# Designing an antibody Fv against a Cellulosilyticum PqqD family chaperone

The target was a PqqD family chaperone of lasso peptide biosynthesis from Cellulosilyticum, possibly a single domain of the protein. The site lay where a helical face meets short strands and their connecting loops.

Target sequence: MKKEKKLFGKEQLTLQSIVIQKKEMYLTDLDEDKVMMDLDSGNYYALNSVGASIWEAIEEAISIEAVVQKLMDEYEVEQDVCTSQVINYLQLLYNSDLIMSMN

Starting Fv: VH: EVQLVESGGGLVQPGGSLRLSCVASGFTFSDYGMNWVRQAPGKGLEWLSYINSDGSTIYYADSVKGRFTISRDNAKNSMYLQMNSLRAEDTAVYYCVRGDINPLIVSEENYSKSWGQGTLVTVSS VL: DIVMTQSPLSLPVTPGEPASISCRSSQSPNFPRPITLDWYLQKPGQSPQLLIYLKRLRASGVPDRFSGSGSGTDFTLKISRVEAEDVGVYYCMQNDGGYTFGQGTRLEIK

All structures and binding effects here were computed, and none was measured. Numbering is sequential along each chain, with no antibody scheme applied. Each variant was made from, and compared with, the best design so far, called the template. The starting Fv had no reliably predicted binding mode.

## The CDR-H3 and CDR-L1 loops

Set against the template, heavy-chain p.Leu104Trp + heavy-chain p.Val106Ala + light-chain p.Asn30Glu was predicted to be a weaker binder. It enlarged one CDR-H3 side chain, trimmed another and put a charge in CDR-L1. Neither design docked convincingly, so no contacts could explain the loss.

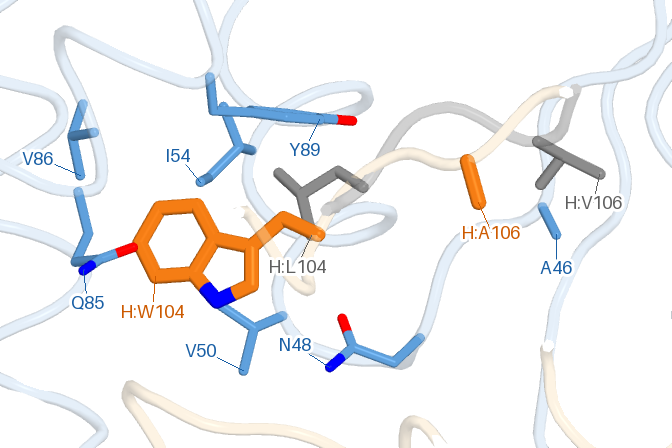
Heavy-chain p.Leu104Trp + p.Val106Ala near target Ala46, Asn48 and Tyr89, with the old binder laid onto the new pose, old side chains gray, new ones orange and target residues blue. Only one of the repeated predictions is pictured each time, with dashes for its possible hydrogen bonds; the description keeps to bonds found in a majority of the models.

For heavy-chain p.Asp31Asn + light-chain p.Asn30His + light-chain p.Arg33Gln, predicted affinity was about flat. These polar exchanges left the placement unresolved, and the template stayed.

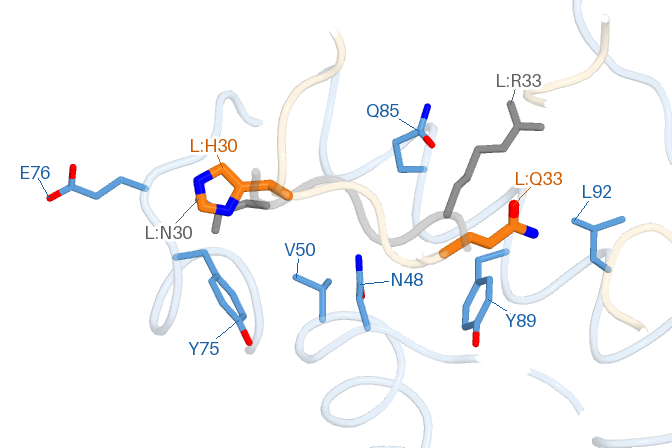
Light-chain p.Arg33Gln + p.Asn30His with target Asn48, Tyr75, Gln85 and Tyr89.

Light-chain p.Arg33Phe helped predicted binding and was carried forward. The Fv now settled on the target, with the new ring against target Gln85 and Tyr89. An aromatic side chain probably suited this helical surface better than a flexible, charged arginine.

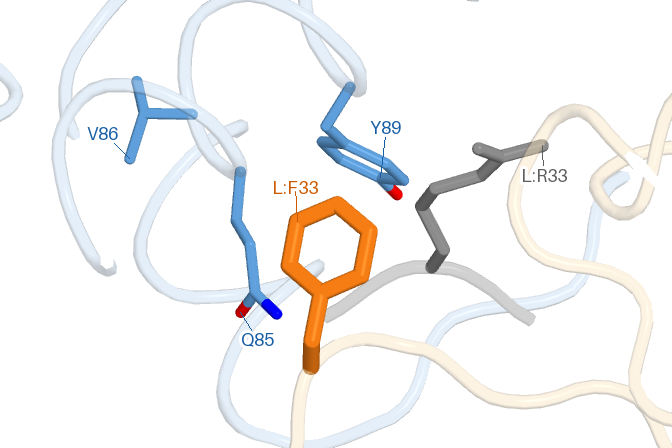
Light-chain p.Arg33Phe with target Gln85, Val86 and Tyr89, the old binder laid onto the new pose.

## CDR-L2, CDR-H3 and the target's strands

Light-chain p.Gln27Glu + p.Thr36Tyr + p.Arg56Thr raised predicted affinity greatly and became the template. Positions 27 and 36 made no consistent target contact before or after. Arg56 had formed salt bridges with target Asp31 and Asp33, whereas Thr56 only grazed target Leu30 and Asp31.

The Fv also shifted. The light-chain Asn30 backbone gained a hydrogen bond to target Asn48, and light-chain Pro32 came against target Ile54 and Gln85. Light-chain Phe33 left target Gln85, and light-chain Pro34 left target Asn48 and Tyr89. The new seating may have outweighed the lost salt bridges, but no single edit could be credited.

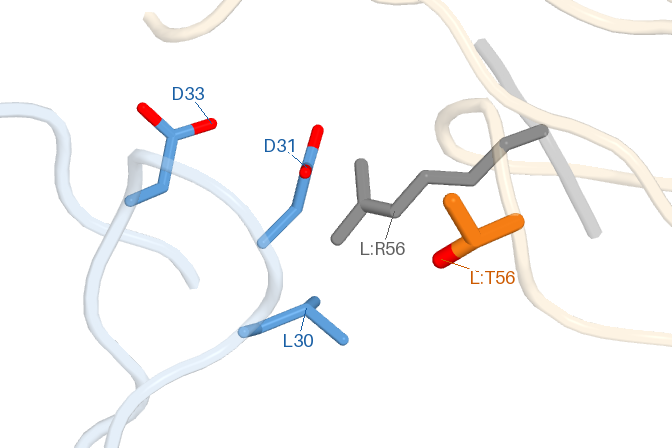
Light-chain p.Arg56Thr with target Leu30, Asp31 and Asp33.

For heavy-chain p.Val106Met, the prediction was far worse binding. Val106 had lain against target Tyr44, Tyr45 and Ala46, with a main-chain hydrogen bond to Tyr44, much as one strand pairs with another. With methionine, the complex could no longer be placed reliably. The longer side chain may not have fitted this particular seating.

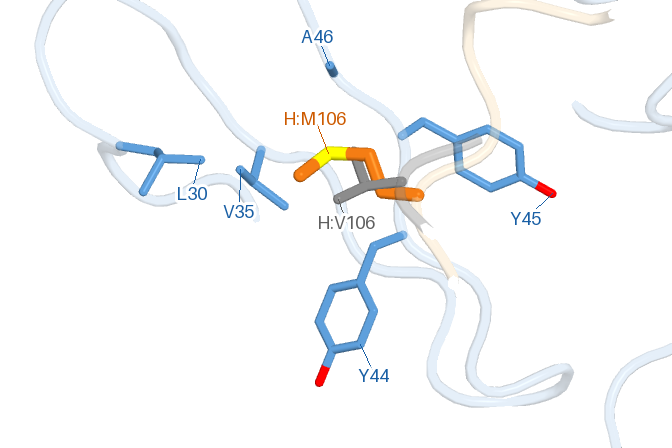
Heavy-chain p.Val106Met with target Val35, Tyr44, Tyr45 and Ala46.

## Around target Asn48 and the acidic patch

Given light-chain p.Asn30Thr, the expected binding was much diminished. The backbone hydrogen bond to target Asn48 disappeared, leaving only a glancing contact. Asparagine tolerates backbone angles that β-branched residues resist, so threonine may have distorted a turn this template relied on.

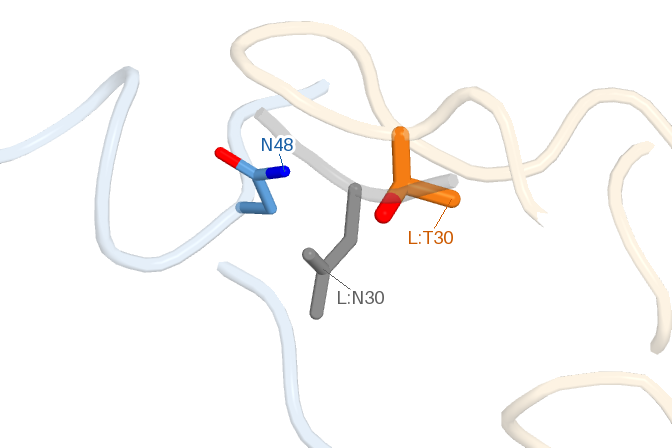
Light-chain p.Asn30Thr beside target Asn48.

Compared with the template, light-chain p.Pro34Tyr was modelled as a far weaker binder. Proline had rested on target Ala46 and Leu47, but tyrosine lay against target Tyr89 and Leu92. The Fv moved, and light-chain Lys55 lost its salt bridge to target Glu32.

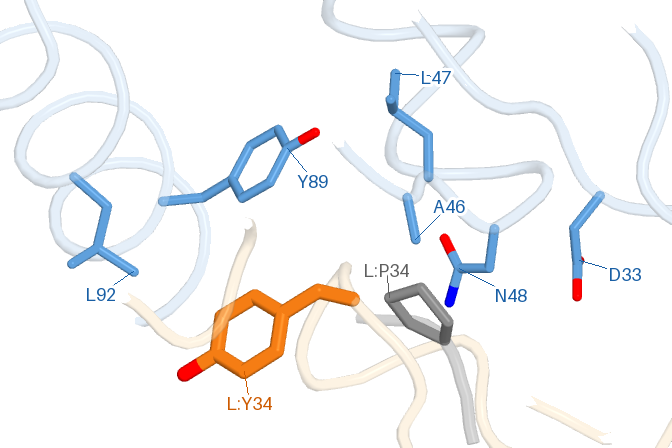
Light-chain p.Pro34Tyr with target Ala46, Leu47, Tyr89 and Leu92.

With light-chain p.Pro34Leu, predicted affinity was sharply down. Leucine also left the target strand for Tyr89, and the accompanying shift cost light-chain Lys55 its salt bridges to target Asp31 and Glu32. Both replacements suggested that proline's compact, rigid ring held the loop in register in a way larger hydrophobes could not.

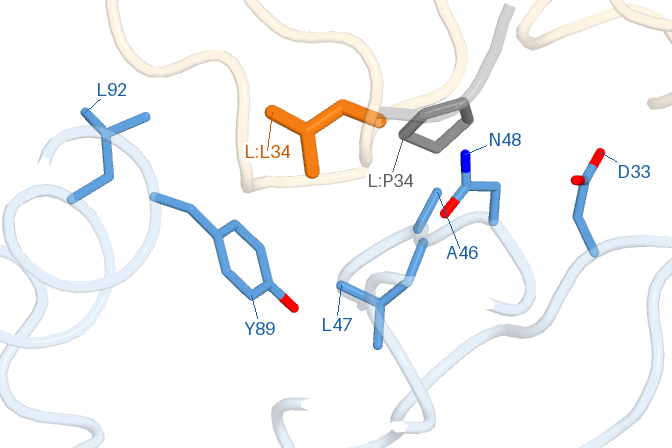
Light-chain p.Pro34Leu with target Ala46, Leu47 and Tyr89.

Heavy-chain p.Asp54Arg + heavy-chain p.Leu104Met + light-chain p.Thr56Ser hurt predicted binding badly. Position 54 stayed off the target. Met104 kept leucine's main-chain bond to target Ala46 and its contacts with target Tyr89, Leu92 and Leu93, while Ser56 gained a hydrogen bond to target Asp31. The Fv shifted and light-chain Lys55 lost its salt bridge to that aspartate, though this hardly explained so large a drop.

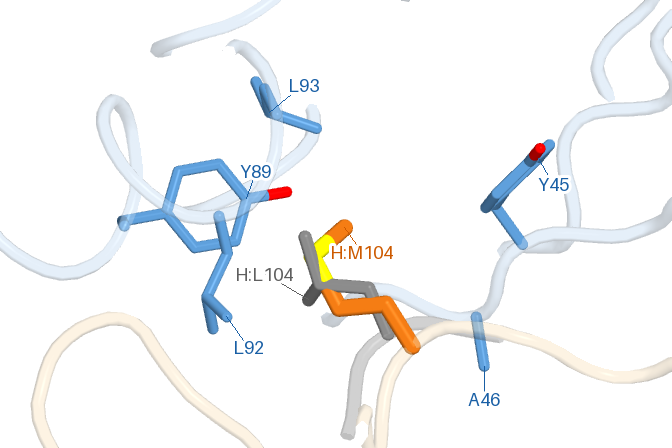
Heavy-chain p.Leu104Met with target Ala46, Tyr89, Leu92 and Leu93.

Light-chain p.Asn30Val lowered predicted affinity steeply. Like threonine, valine lost the backbone bond to target Asn48, and neighbouring light-chain Phe31 also came away from target Val77. This fitted the idea that β-branching disturbed the loop in this template.

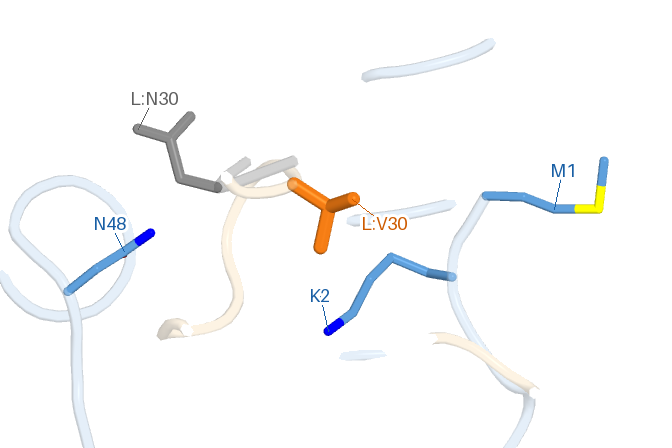
Light-chain p.Asn30Val with target Met1, Lys2 and Asn48.

## CDR-L1 and the helical face

For heavy-chain p.Ser53Asp + heavy-chain p.Val106Met + light-chain p.Pro32Ile, the prediction was better binding, and all three edits were carried forward. Position 53, in CDR-H2, exchanged contact with target Phe8 for a salt bridge to target Lys6. Met106 kept valine's strand contacts and also reached target Val35. Ile32 retained proline's backbone bond to target Asn48, added one to target Gln85, and traded target Val50 for Val86.

As the Fv shifted, the light-chain Phe31 backbone gained bonds to target Asn48 and Gln85. Light-chain Asn30 lost its bond to Asn48, and light-chain Lys55 its salt bridge to target Asp31. Methionine, so costly alone, was accommodated in this setting, although that did not show it helped.

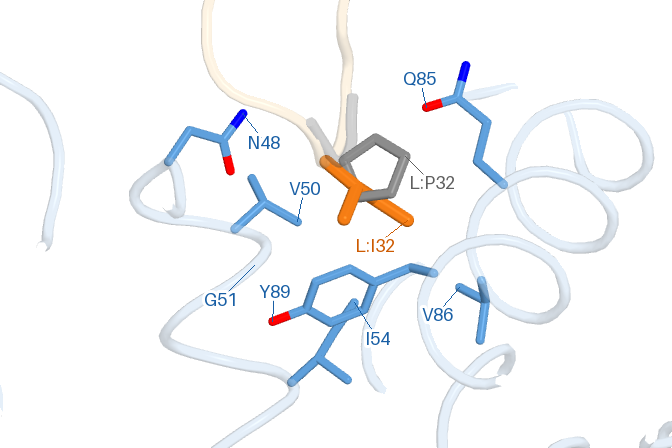
Light-chain p.Pro32Ile with target Asn48, Ile54, Gln85, Val86 and Tyr89.

Given heavy-chain p.Leu104Thr + light-chain p.Phe31Leu + light-chain p.Phe33Trp, far poorer binding was expected. No dependable complex emerged. Phe31 had nestled among target Val50, Leu71, Tyr75, Val77 and Cys82, Phe33 against target Asn88, Tyr89 and Leu92, and Leu104 against target Tyr89, Leu92 and Leu93. Resizing these hydrophobic anchors probably spoiled the fit, but their shares could not be separated.

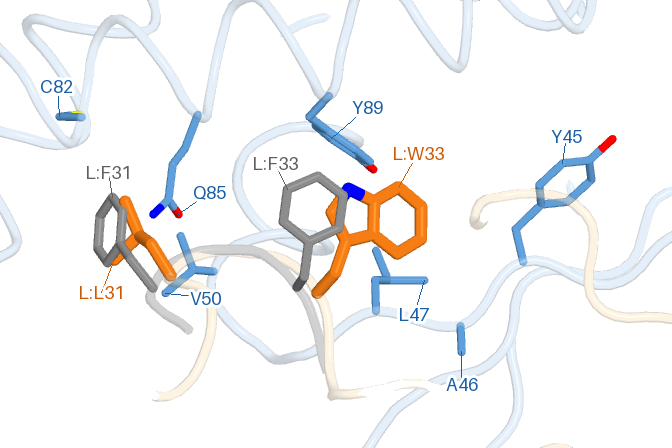
Light-chain p.Phe31Leu + p.Phe33Trp with target Val50, Cys82, Gln85 and Tyr89.

Set against the template, heavy-chain p.Asp31Glu + heavy-chain p.Ile101Val + light-chain p.Ile32Tyr was a much weaker predicted binder. The heavy-chain edits changed little, with Glu31 merely brushing target Met1. Tyr32 still touched target Gln85 and Tyr89, but lost the backbone bonds and the contacts with target Ile54 and Val86. The Fv moved, bringing light-chain Phe31 against target Gln85 and light-chain Pro34 against target Asp33. The tyrosine may have been too bulky, though it was not tested alone.

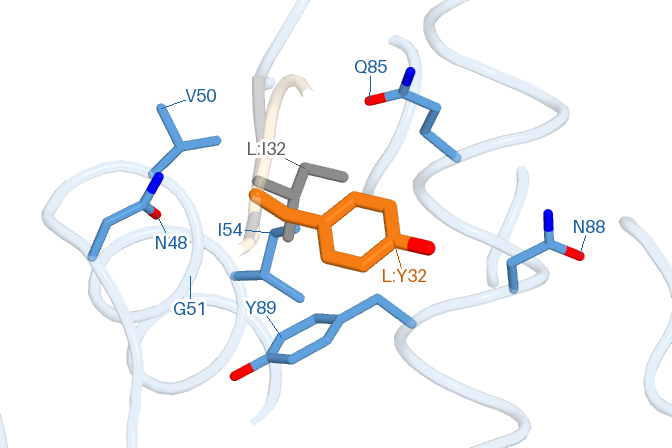
Light-chain p.Ile32Tyr with target Asn48, Ile54, Gln85 and Tyr89.

With the reversion light-chain p.Ile32Pro, predicted affinity fell a long way. Position 32 went back from target Val86 to Val50 and lost its backbone bond to target Gln85, while light-chain Phe31 lost its bonds to target Asn48 and Gln85. This isolated isoleucine's value in this template. Proline lacks an amide hydrogen and restricts the chain, which plausibly broke up the network.

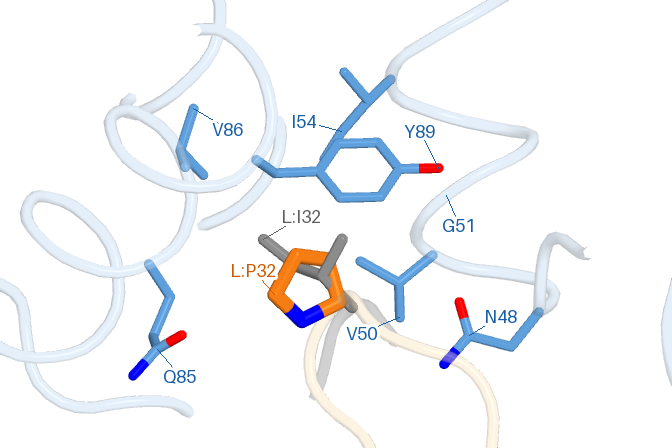
Light-chain p.Ile32Pro with target Asn48, Val50, Gln85 and Val86.

## The flanks of CDR-H3

Heavy-chain p.Pro103Lys + light-chain p.Asn30Thr + light-chain p.Ala59Leu helped predicted binding and became the template. The contacts did not explain the gain. Lys103 touched target Leu92 more lightly than proline had, Thr30 and Leu59 made no consistent target contact, and light-chain Phe31 lost its bond to target Gln85. Threonine was perhaps tolerated now because position 30 had already given up its bond to target Asn48.

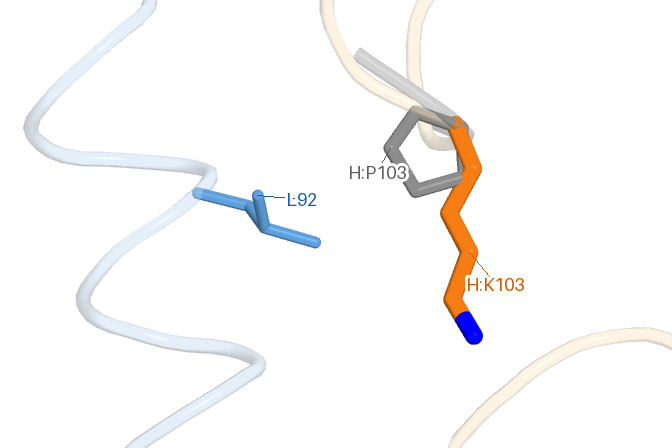
Heavy-chain p.Pro103Lys beside target Leu92.

Heavy-chain p.Ile101Val + heavy-chain p.Leu104Gln + light-chain p.Leu54Arg lowered predicted affinity greatly, and the binding mode became uncertain. Ile101 and Leu54 had only skimmed target Met1 and Ala46, respectively. Placing a polar glutamine against target Tyr89, Leu92 and Leu93 was the likeliest cause, though it was not isolated.

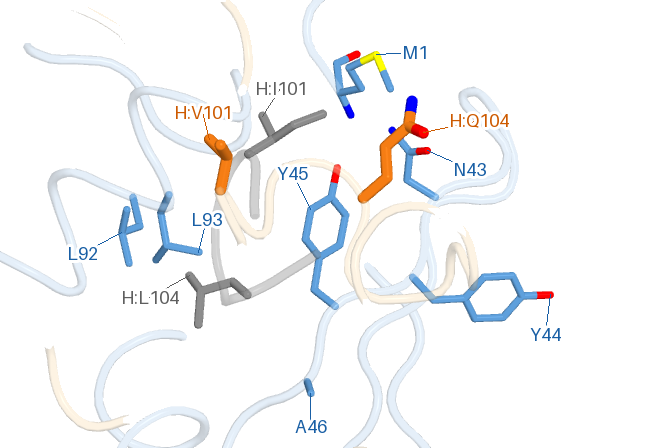
Heavy-chain p.Leu104Gln + p.Ile101Val with target Met1, Ala46, Leu92 and Leu93, the variant laid onto the earlier design's pose.

## The interface as a whole

The best design carried heavy-chain p.Ser53Asp + p.Pro103Lys + p.Val106Met and light-chain p.Gln27Glu + p.Asn30Thr + p.Pro32Ile + p.Arg33Phe + p.Thr36Tyr + p.Arg56Thr + p.Ala59Leu. It was predicted to bind far better than the start, with a confidently modelled interface.

Final Fv: VH: EVQLVESGGGLVQPGGSLRLSCVASGFTFSDYGMNWVRQAPGKGLEWLSYINDDGSTIYYADSVKGRFTISRDNAKNSMYLQMNSLRAEDTAVYYCVRGDINKLIMSEENYSKSWGQGTLVTVSS VL: DIVMTQSPLSLPVTPGEPASISCRSSESPTFIFPIYLDWYLQKPGQSPQLLIYLKTLRLSGVPDRFSGSGSGTDFTLKISRVEAEDVGVYYCMQNDGGYTFGQGTRLEIK

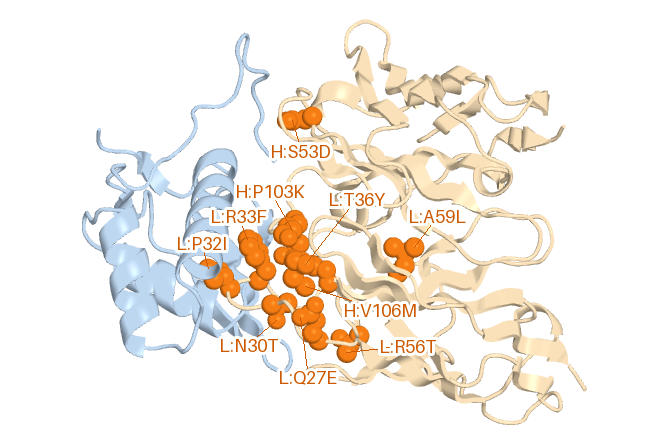
The final complex, with the target pale blue, the binder pale orange and side chains that differ from the start as orange spheres.

The predictions favored a hydrophobic light-chain CDR-L1 whose backbone bonded to target Asn48 and Gln85. Phe31 sat among target Val50, Leu71 and Tyr75, aliphatic Ile32 reached target Ile54 and Val86, aromatic Phe33 met target Tyr89, and compact Pro34 rested on target Ala46 and Leu47. Single edits supported positions 32, 33 and 34 most directly.

In the heavy chain, they favored main-chain pairing with target Ala46 and Tyr44 through Leu104 and position 106, where valine or methionine served depending on context. Leu104 also covered target Tyr89, Leu92 and Leu93, Ile105 lay on target Tyr45, and Asn102 hydrogen-bonded to target Ser96 and the Leu92 backbone. At the rim, light-chain Lys55 paired with target Glu32 and Asp33, light-chain Thr56 bonded to target Asp31, and light-chain Leu57 touched target Leu30.

The predictions argued against larger residues at light-chain 34, proline and probably tyrosine at light-chain 32, and β-branching at light-chain 30 while its backbone held target Asn48. They also favored keeping heavy-chain Leu104, since every variant that replaced it did worse, although always alongside other edits.